# Fitting a minibinder to a MerR-type helix-turn-helix domain

A surface that mixes arginines, polar amides and leucines poses an awkward chemical problem: its charged and polar groups need compensation for the water they lose on binding, while its hydrocarbon is best kept dry. Here that surface belonged to an HTH merR-type domain-containing protein from Actinomycetes.

The target sequence: MPATDGERGVYAISVAADLVGMGVQNLRLYEARGLLDPERTSGGTRRYSPNDLDRLRRIGDLLDAGLNLAGIGMVLDLERQNARLREEQEVPPWPTVVTTTRTPRSRKPTDSTKNSWPTPQ

The starting 80-residue minibinder: SMAALQAAVMERFNEAFKKGGVAGAREVLESFGLSFEEVEREVEQEEPDEDSPDERLATRVGVFLTESFDEADAALRRAQ

Here is the predicted structure of the unmutated complex.
Amino acid sequence: MPATDGERGVYAISVAADLVGMGVQNLRLYEARGLLDPERTSGGTRRYSPNDLDRLRRIGDLLDAGLNLAGIGMVLDLERQNARLREEQEVPPWPTVVTTTRTPRSRKPTDSTKNSWPTPQ
Amino acid sequence: SMAALQAAVMERFNEAFKKGGVAGAREVLESFGLSFEEVEREVEQEEPDEDSPDERLATRVGVFLTESFDEADAALRRAQ
């Protein structure tokens, strides 16, 4: 099979945003929150893959369903684990990639509530 | 309801930022009691990126707001 790899980064951020119907700043937010990890060129420019677009569409669907971003992250992680388990159970020969660790972006976004938490009142 | 509140706040912030850049967003942030100067300082300490300083600032604010809403939402669920 040709390497039609849905993980290969193809789209610039403005194109990806347009294709999924989101604002560019939302794509940056989701990346910073760890929901998405697009490839970067050597110059640091983001490139989004077809899988990244599907992930963005999924994020949108989950937002519409009322989940917050923490919950979305949990759902997406579980969906990835489920897909990995099903791949390990299927008989067809490869290509199969052994994933030994889950370290997409191990650095957390800045999570300090060090100054203030907005009070609702 | 927390998700709806988050969406409304993020929409208002993004609109103010798109319309007035940093100045427009400052008023929104301060209405939530956030220190704009502290967020600005954090952005200045980051390595340069393809994103402009204003875009990084907007991203940092978005992270802070959404993490805060997530924690509030979790606290409400624990109280159930």
């Amino acid at each position: 099979m040709p390497a039609t790899d849905g993980e290969r980064g193809v789209y610039a951020i403005s194109v990806a945003a347009d294709l999924v119907g989101m604002g560019v700043q939302n794509l940056r937010l989701y990346e910073a929150r760890g929901l998405l990890d697009p490839e970067r060129t050597s110059g640091g420019t983001r490139r989004y893959s077809p899988n990244d677009l599907d992930r963005l569409r999924r994020i949108g669907d989950l937002l519409d369903a009322g989940l917050n971003l923490a919950g979305i992250g949990m759902v997406l992680d579980l969906e990835r684990q489920n897909a990995r388990l099903r791949e390990e159970q299927e008989v067809p020969p490869w290509p199969t990639v052994v994933t030994t660790t889950r370290t997409p972006r191990s650095r957390k976004p800045t999570d300090s509530t060090k100054n203030s938490w907005p009070t609702p009142q | 309801s927390m998700a709806a509140l988050q969406a409304a706040v993020m929409e208002r912030f993004n609109e103010a930022f798109k319309k007035g850049g940093v100045a427009g967003a400052r008023e929104v942030l301060e209405s939530f009691g956030l220190s704009f100067e502290e967020v600005e300082r954090e952005v200045e300490q980051e390595e340069p990126d393809e994103d402009s300083p204003d875009e990084r600032l907007a991203t940092r604010v978005g992270v802070f707001l959404t993490e805060s809403f997530d924690e509030a939402d979790a606290a409400l669920r624990r109280a159930q």

All structures and binding outcomes here were predicted, with no experimental measurement behind them. Each variant was made from the current lead, initially the starting design, and compared with it. Mutations were always in the binder.

## 1. Positions 10 and 51

The variant combined M to R at position 10, in helix 1, with D to Q at loop position 51. Predicted binding was greatly reduced, and no reliable complex emerged. Binder M10 had grazed target L29, while binder D51 had formed salt bridges with target R28 and R46. Both mutations made the binder more positive, plausibly a poor match for arginines, but their effects could not be separated.

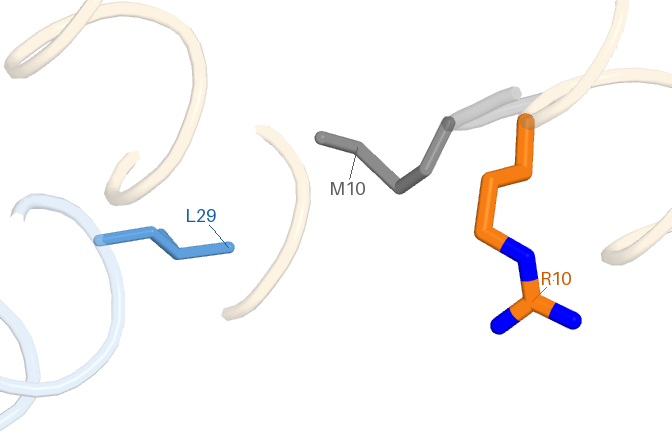
M to R at position 10 near target L29, overlaid on the earlier pose, with the old side chain gray, the new one orange and the target residue blue. Throughout, dashed lines are the polar contacts of just the one model drawn; the text follows the consensus of the predictions, so the two can differ.

## 2. Position 60

R to I at position 60, in helix 4, was strongly disfavored by the calculation. The arginine had made no lasting target contact, yet the variant could not be placed with confidence. The contacts did not explain this.

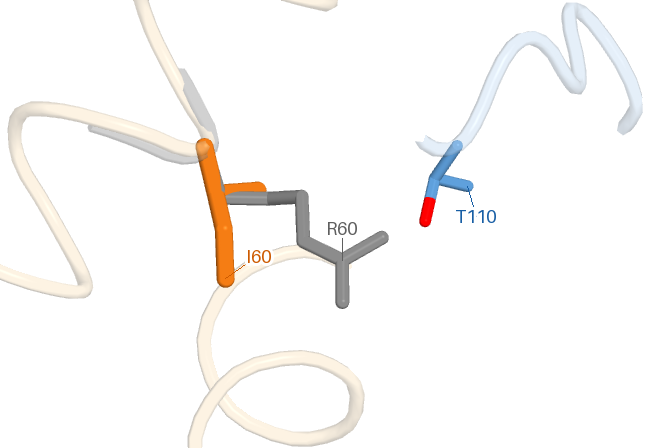
R to I at position 60, overlaid on the earlier pose, with target T110.

## 3. Position 70

With D to A at position 70, in helix 4, the modelled interaction got much weaker. The aspartate had formed a salt bridge with target R33 and hydrogen bonds to target N68 and the backbone of target A70. Alanine's methyl group can do none of this, probably explaining why no dependable binding arrangement remained.

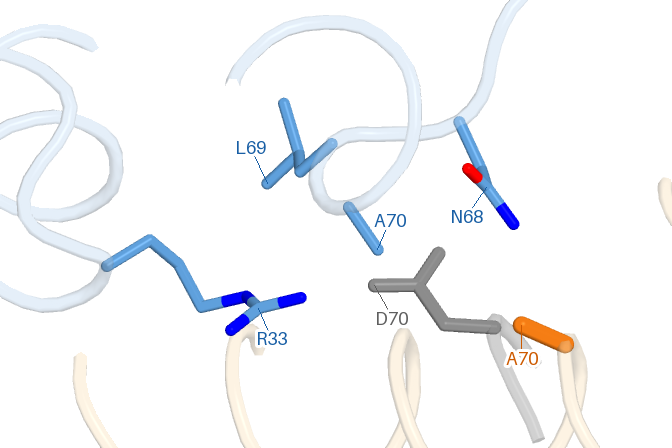
D to A at position 70, with target R33, N68, L69 and A70.

## 4. Positions 50 and 70

E to L at loop position 50 came with D to V at position 70, and predicted binding fell sharply. Binder E50 had engaged target R46 through both a salt bridge and a backbone hydrogen bond. With hydrocarbon replacing both acids, the binder's placement became uncertain, and either loss might have sufficed.

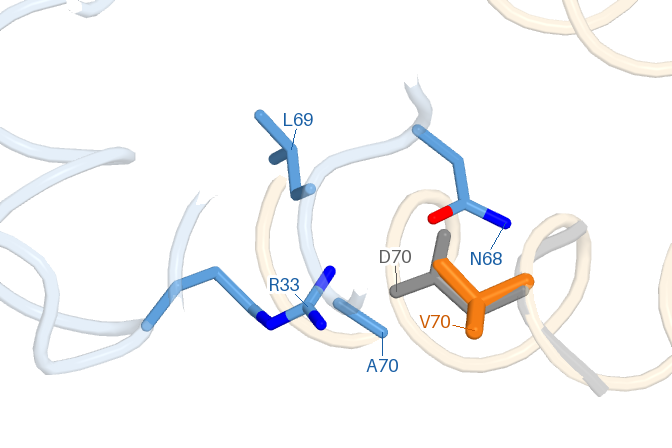
D to V at position 70, overlaid on the earlier pose, with target R33, N68, L69 and A70.

## 5. Position 14

N to D at position 14, in helix 1, left predicted binding essentially unchanged. A glancing contact moved from target N26 to Q25, and binder E55 lost its backbone hydrogen bond to target Q25. An acid without a positive partner apparently added little, and it was not kept.

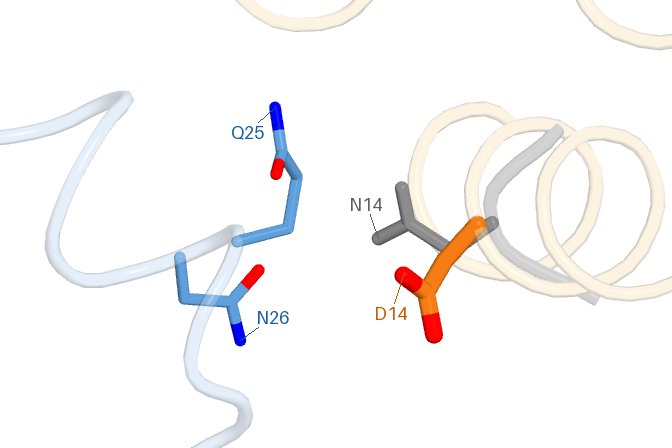
N to D at position 14, with target Q25 and N26.

## 6. Position 72

A to D at position 72, in helix 4, reduced predicted binding. Neither side chain touched the target consistently, but the binder shifted and its A3 lost contact with target G66, suggesting an indirect cost.

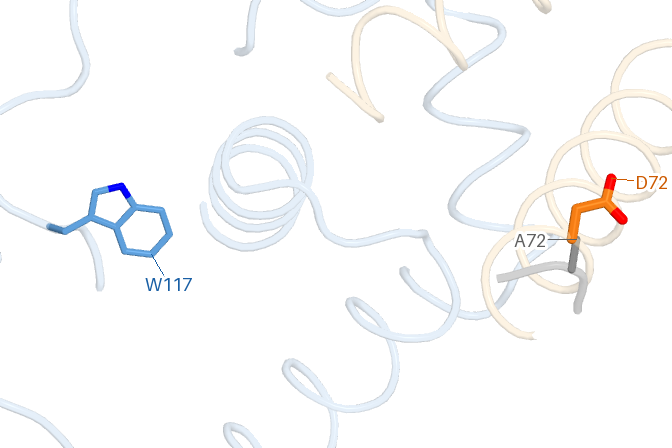
A to D at position 72, with target W117.

## 7. Position 70

The calculation heavily disfavored D to N at position 70. No convincing complex was found. Asparagine is close to aspartate in size and still forms hydrogen bonds, so the missing ingredient was probably the negative charge facing target R33.

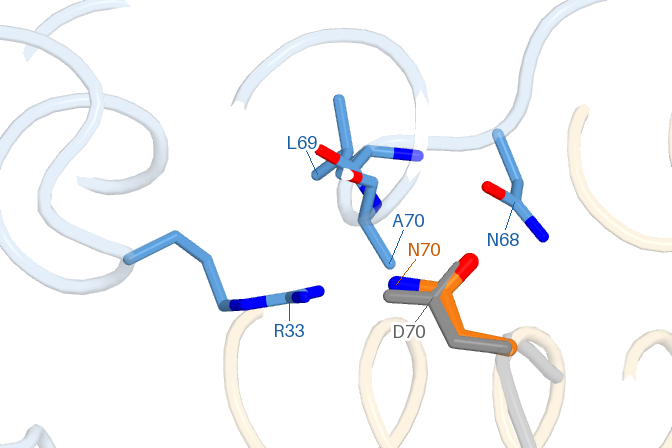
D to N at position 70, overlaid on the earlier pose, with target R33, N68, L69 and A70.

## 8. Positions 45 and 62

The variant combined Q to E at position 45, in helix 3, with G to L at position 62, in helix 4. Predicted binding improved, and both mutations entered the current lead. Position 45 had no stable target contact before or after. Binder G62 had only brushed target L29, whereas leucine rested against target Q25 and L29. Leucine offers more nonpolar surface and suits a helix better than glycine, although this variant alone could not assign the credit.

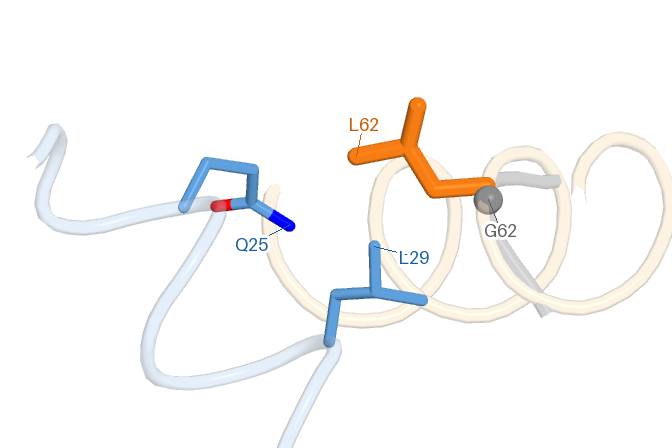
G to L at position 62, with target Q25 and L29.

## 9. Position 70

D to Y at position 70 made the modelled interaction far weaker. Tyrosine still lay against target N68, but the salt bridge to target R33 and the aspartate's hydrogen bonds were gone. Binder N14, E55 and D73 also lost hydrogen bonds to the target. A bulky neutral ring seemed no substitute for a compact acid.

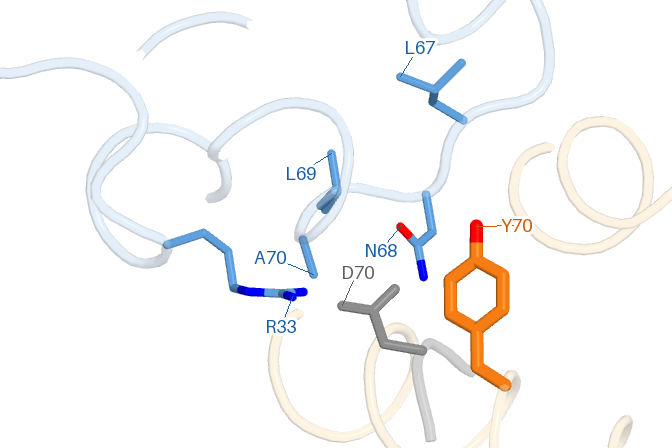
D to Y at position 70, with target R33, L67, N68, L69 and A70.

## 10. Position 50

E to L at position 50, now alone, greatly reduced predicted binding. In the current lead, the glutamate had paired with target R40 and R46, touched T45 and hydrogen-bonded to the R46 backbone. Leucine could offer only packing, a likely reason that the complex became ill-defined.

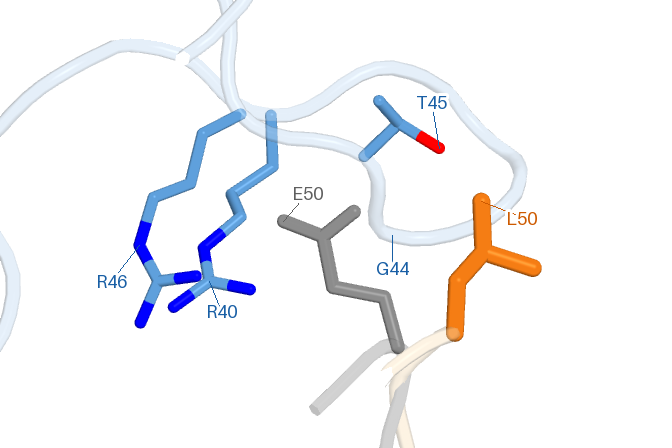
E to L at position 50, overlaid on the earlier pose, with target R40, G44, T45 and R46.

## 11. Positions 50 and 51

E to D at position 50 together with D to K at position 51 was strongly disfavored by the calculation. The binder found no reliable orientation. The first mutation shortened an acid, while the second put a positive charge where aspartate had met target R28 and R46. Repulsion was a plausible cause, though it was not isolated here.

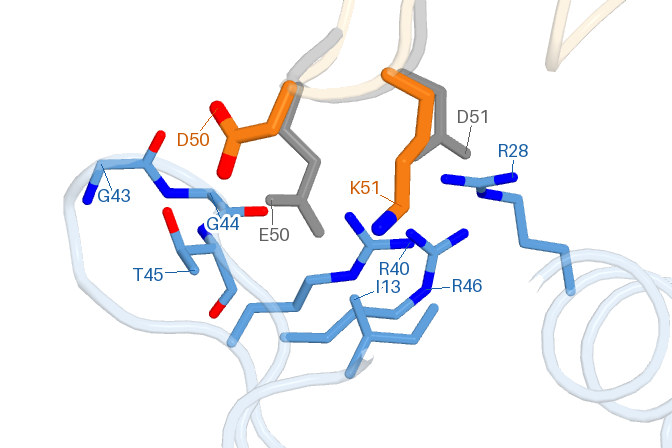
E to D at position 50 and D to K at position 51, overlaid on the earlier pose, with target residues including R28, R40, T45 and R46.

## 12. Position 58

After A to H at position 58, in helix 4, predicted binding dropped steeply. Alanine had lightly touched target Q25, and histidine gave no trustworthy placement. There may have been too little room for a ring.

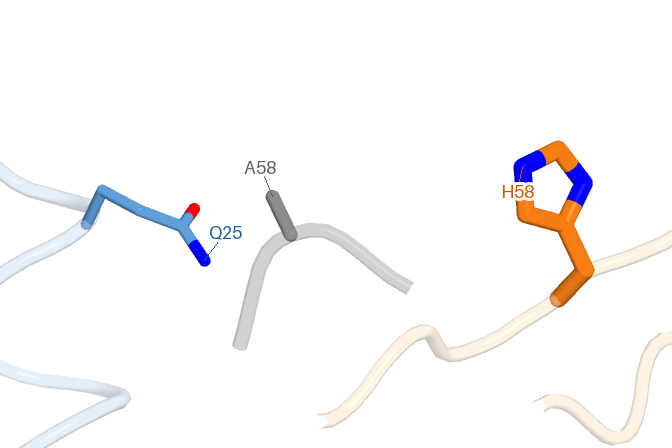
A to H at position 58, overlaid on the earlier pose, with target Q25.

## 13. Position 62

L to G at position 62 weakened the modelled interaction. Packing against target Q25 and L29 shrank to a faint touch on L29, and binder T59 lost its packing on target R28. Because binder E45 stayed in place, this reversal isolated a contribution from L62, which was retained.

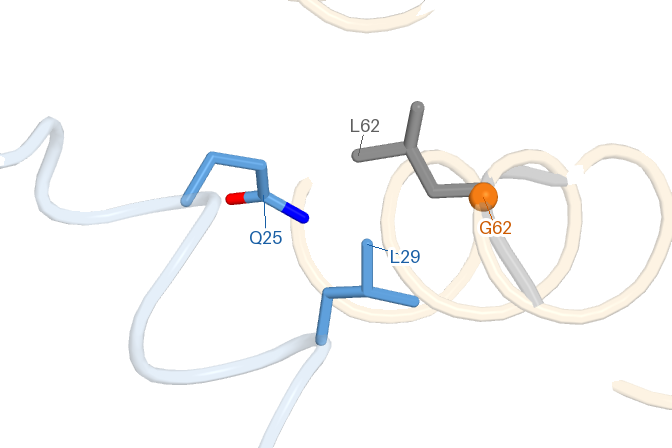
L to G at position 62, with target Q25 and L29.

## 14. Positions 51 and 73

D to E at position 51 came with D to G at position 73, in helix 4. Predicted binding was much reduced, leaving the geometry unresolved. The longer acid may have fitted poorly against target R28 and R46, while glycine removed a side chain that had hydrogen-bonded to target N68 and may have loosened the helix. Either could have been responsible.

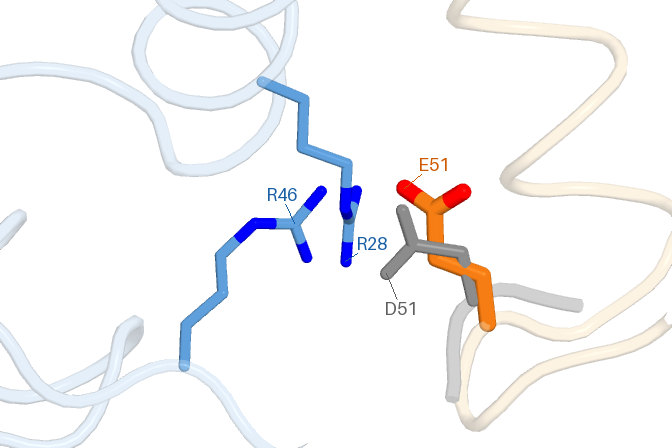
D to E at position 51, overlaid on the earlier pose, with target R28 and R46.

## 15. Position 50

The modelled interaction got far weaker with E to M at position 50, and no credible complex appeared. Methionine has roughly glutamate's reach but no charge, suggesting that length alone could not satisfy target R40 and R46.

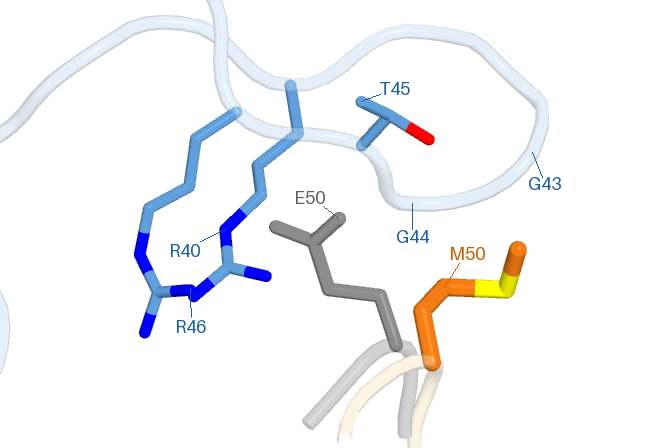
E to M at position 50, overlaid on the earlier pose, with target R40, G43, G44, T45 and R46.

## 16. Position 7

A to L at position 7, in helix 1, was favored by the calculation and joined the current lead. Alanine had made no persistent target contact, whereas leucine reached target L63. Burying these nonpolar side chains together apparently outweighed the loss of packing between binder T59 and target R28.

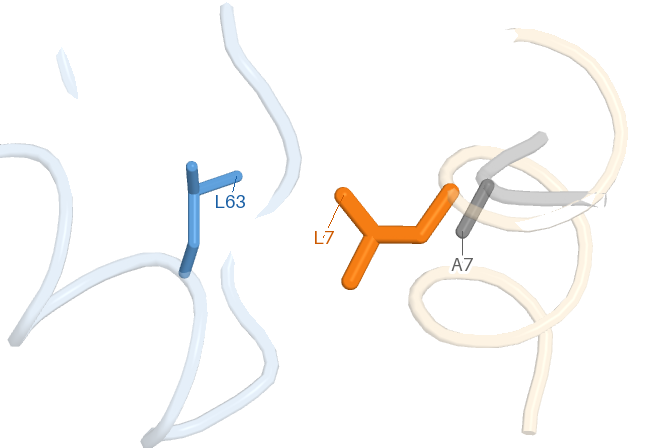
A to L at position 7, with target L63 and the old binder overlaid on the new pose.

## 17. Position 13

F to H at position 13, in helix 1, improved predicted binding and was carried forward. Neither ring contacted the target steadily. Elsewhere, binder Q6 gained packing on target N68 and a hydrogen bond to the target L69 backbone, binder A3 moved from target G66 to N68, and binder D70 lost its packing on N68. Helix 1 may have settled differently, but the contacts did not show why.

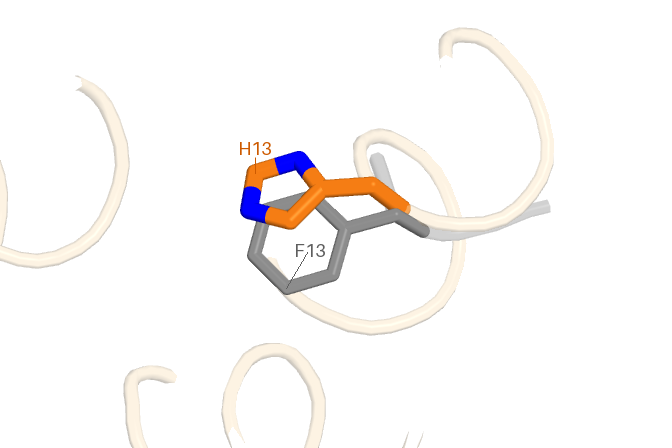
F to H at position 13, with no target residue close enough to draw.

## 18. Position 50

With E to D at position 50 alone, predicted binding stayed about level, so the current lead kept glutamate. Aspartate traded the bonds to target R46 for a salt bridge with target R40, contact with G44 and a hydrogen bond to T45. Either acid seemed acceptable, which pointed to the lysine as the problem in variant 11, although the background had since changed.

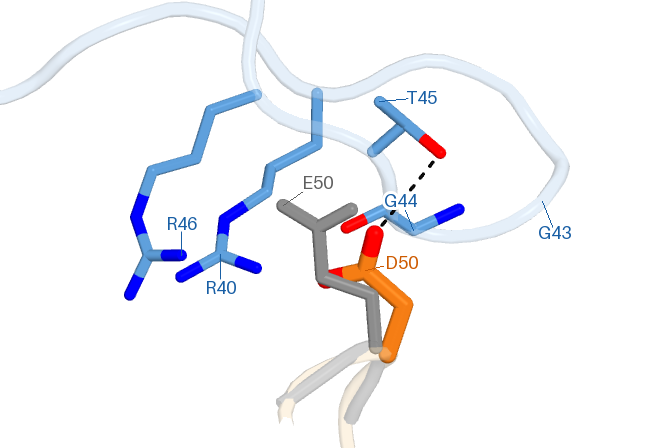
E to D at position 50, with target R40, G43, G44, T45 and R46.

## 19. Position 10

M to W at position 10 reduced predicted binding. Tryptophan kept methionine's contacts with target L29 and Y30 and added L63 and L69. However, binder A3 and Q6 came away from target N68, and Q6 lost its hydrogen bond to the target L69 backbone. The large ring may have gained its packing by displacing its neighbors.

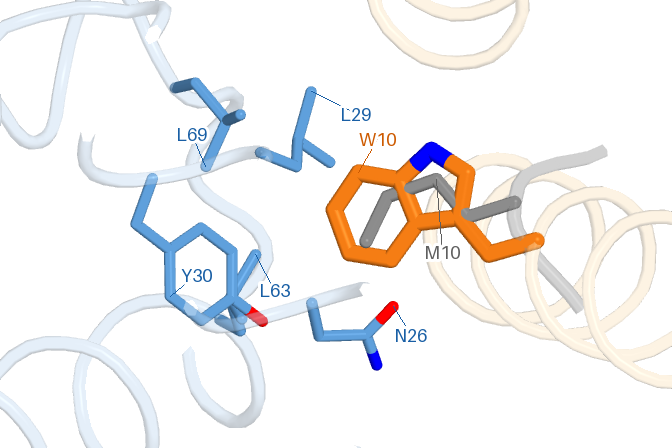
M to W at position 10, with target N26, L29, Y30, L63 and L69.

## What the predictions favored

The best design was variant 17, with far stronger predicted binding than the start and a confidently modelled interface. It carried A to L at position 7, F to H at position 13, Q to E at position 45 and G to L at position 62.

Its sequence: SMAALQLAVMERHNEAFKKGGVAGAREVLESFGLSFEEVEREVEEEEPDEDSPDERLATRVLVFLTESFDEADAALRRAQ

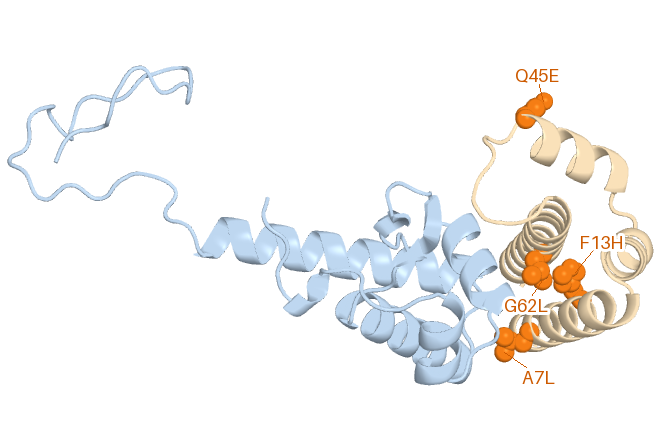
The final complex, with the target pale blue, the binder pale orange and side chains that differ from the start as orange spheres.

Above all, the predictions favored acids facing the target's arginines. Binder D70, opposite target R33, outperformed every neutral replacement tried. Binder position 50 accepted glutamate or aspartate, but neither leucine nor methionine. Binder D49, D51 and E55 extended the pairing across target R40, R46 and R28. D51 looked worth preserving, although it was never mutated alone.

Around those charges, the calculation favored moderate nonpolar side chains: binder L62 against target Q25 and L29, and binder M10 against target L29 and Y30. Binder L7 also helped, though its contact with target L63 was not a steady feature of the final model. Binder H13 seemed to act indirectly, and E45 had no demonstrated benefit of its own. The binder's polar Q6, N14, T59, T66 and D73 supplied hydrogen bonds.

For this target, then, the predictions favored keeping the paired acids and adding leucine where it could reach a target leucine. They argued against neutralizing or reversing those charges, introducing rings at binder positions 10 and 58, and assuming that residues without target contacts, such as binder R60 and A72, were free to change.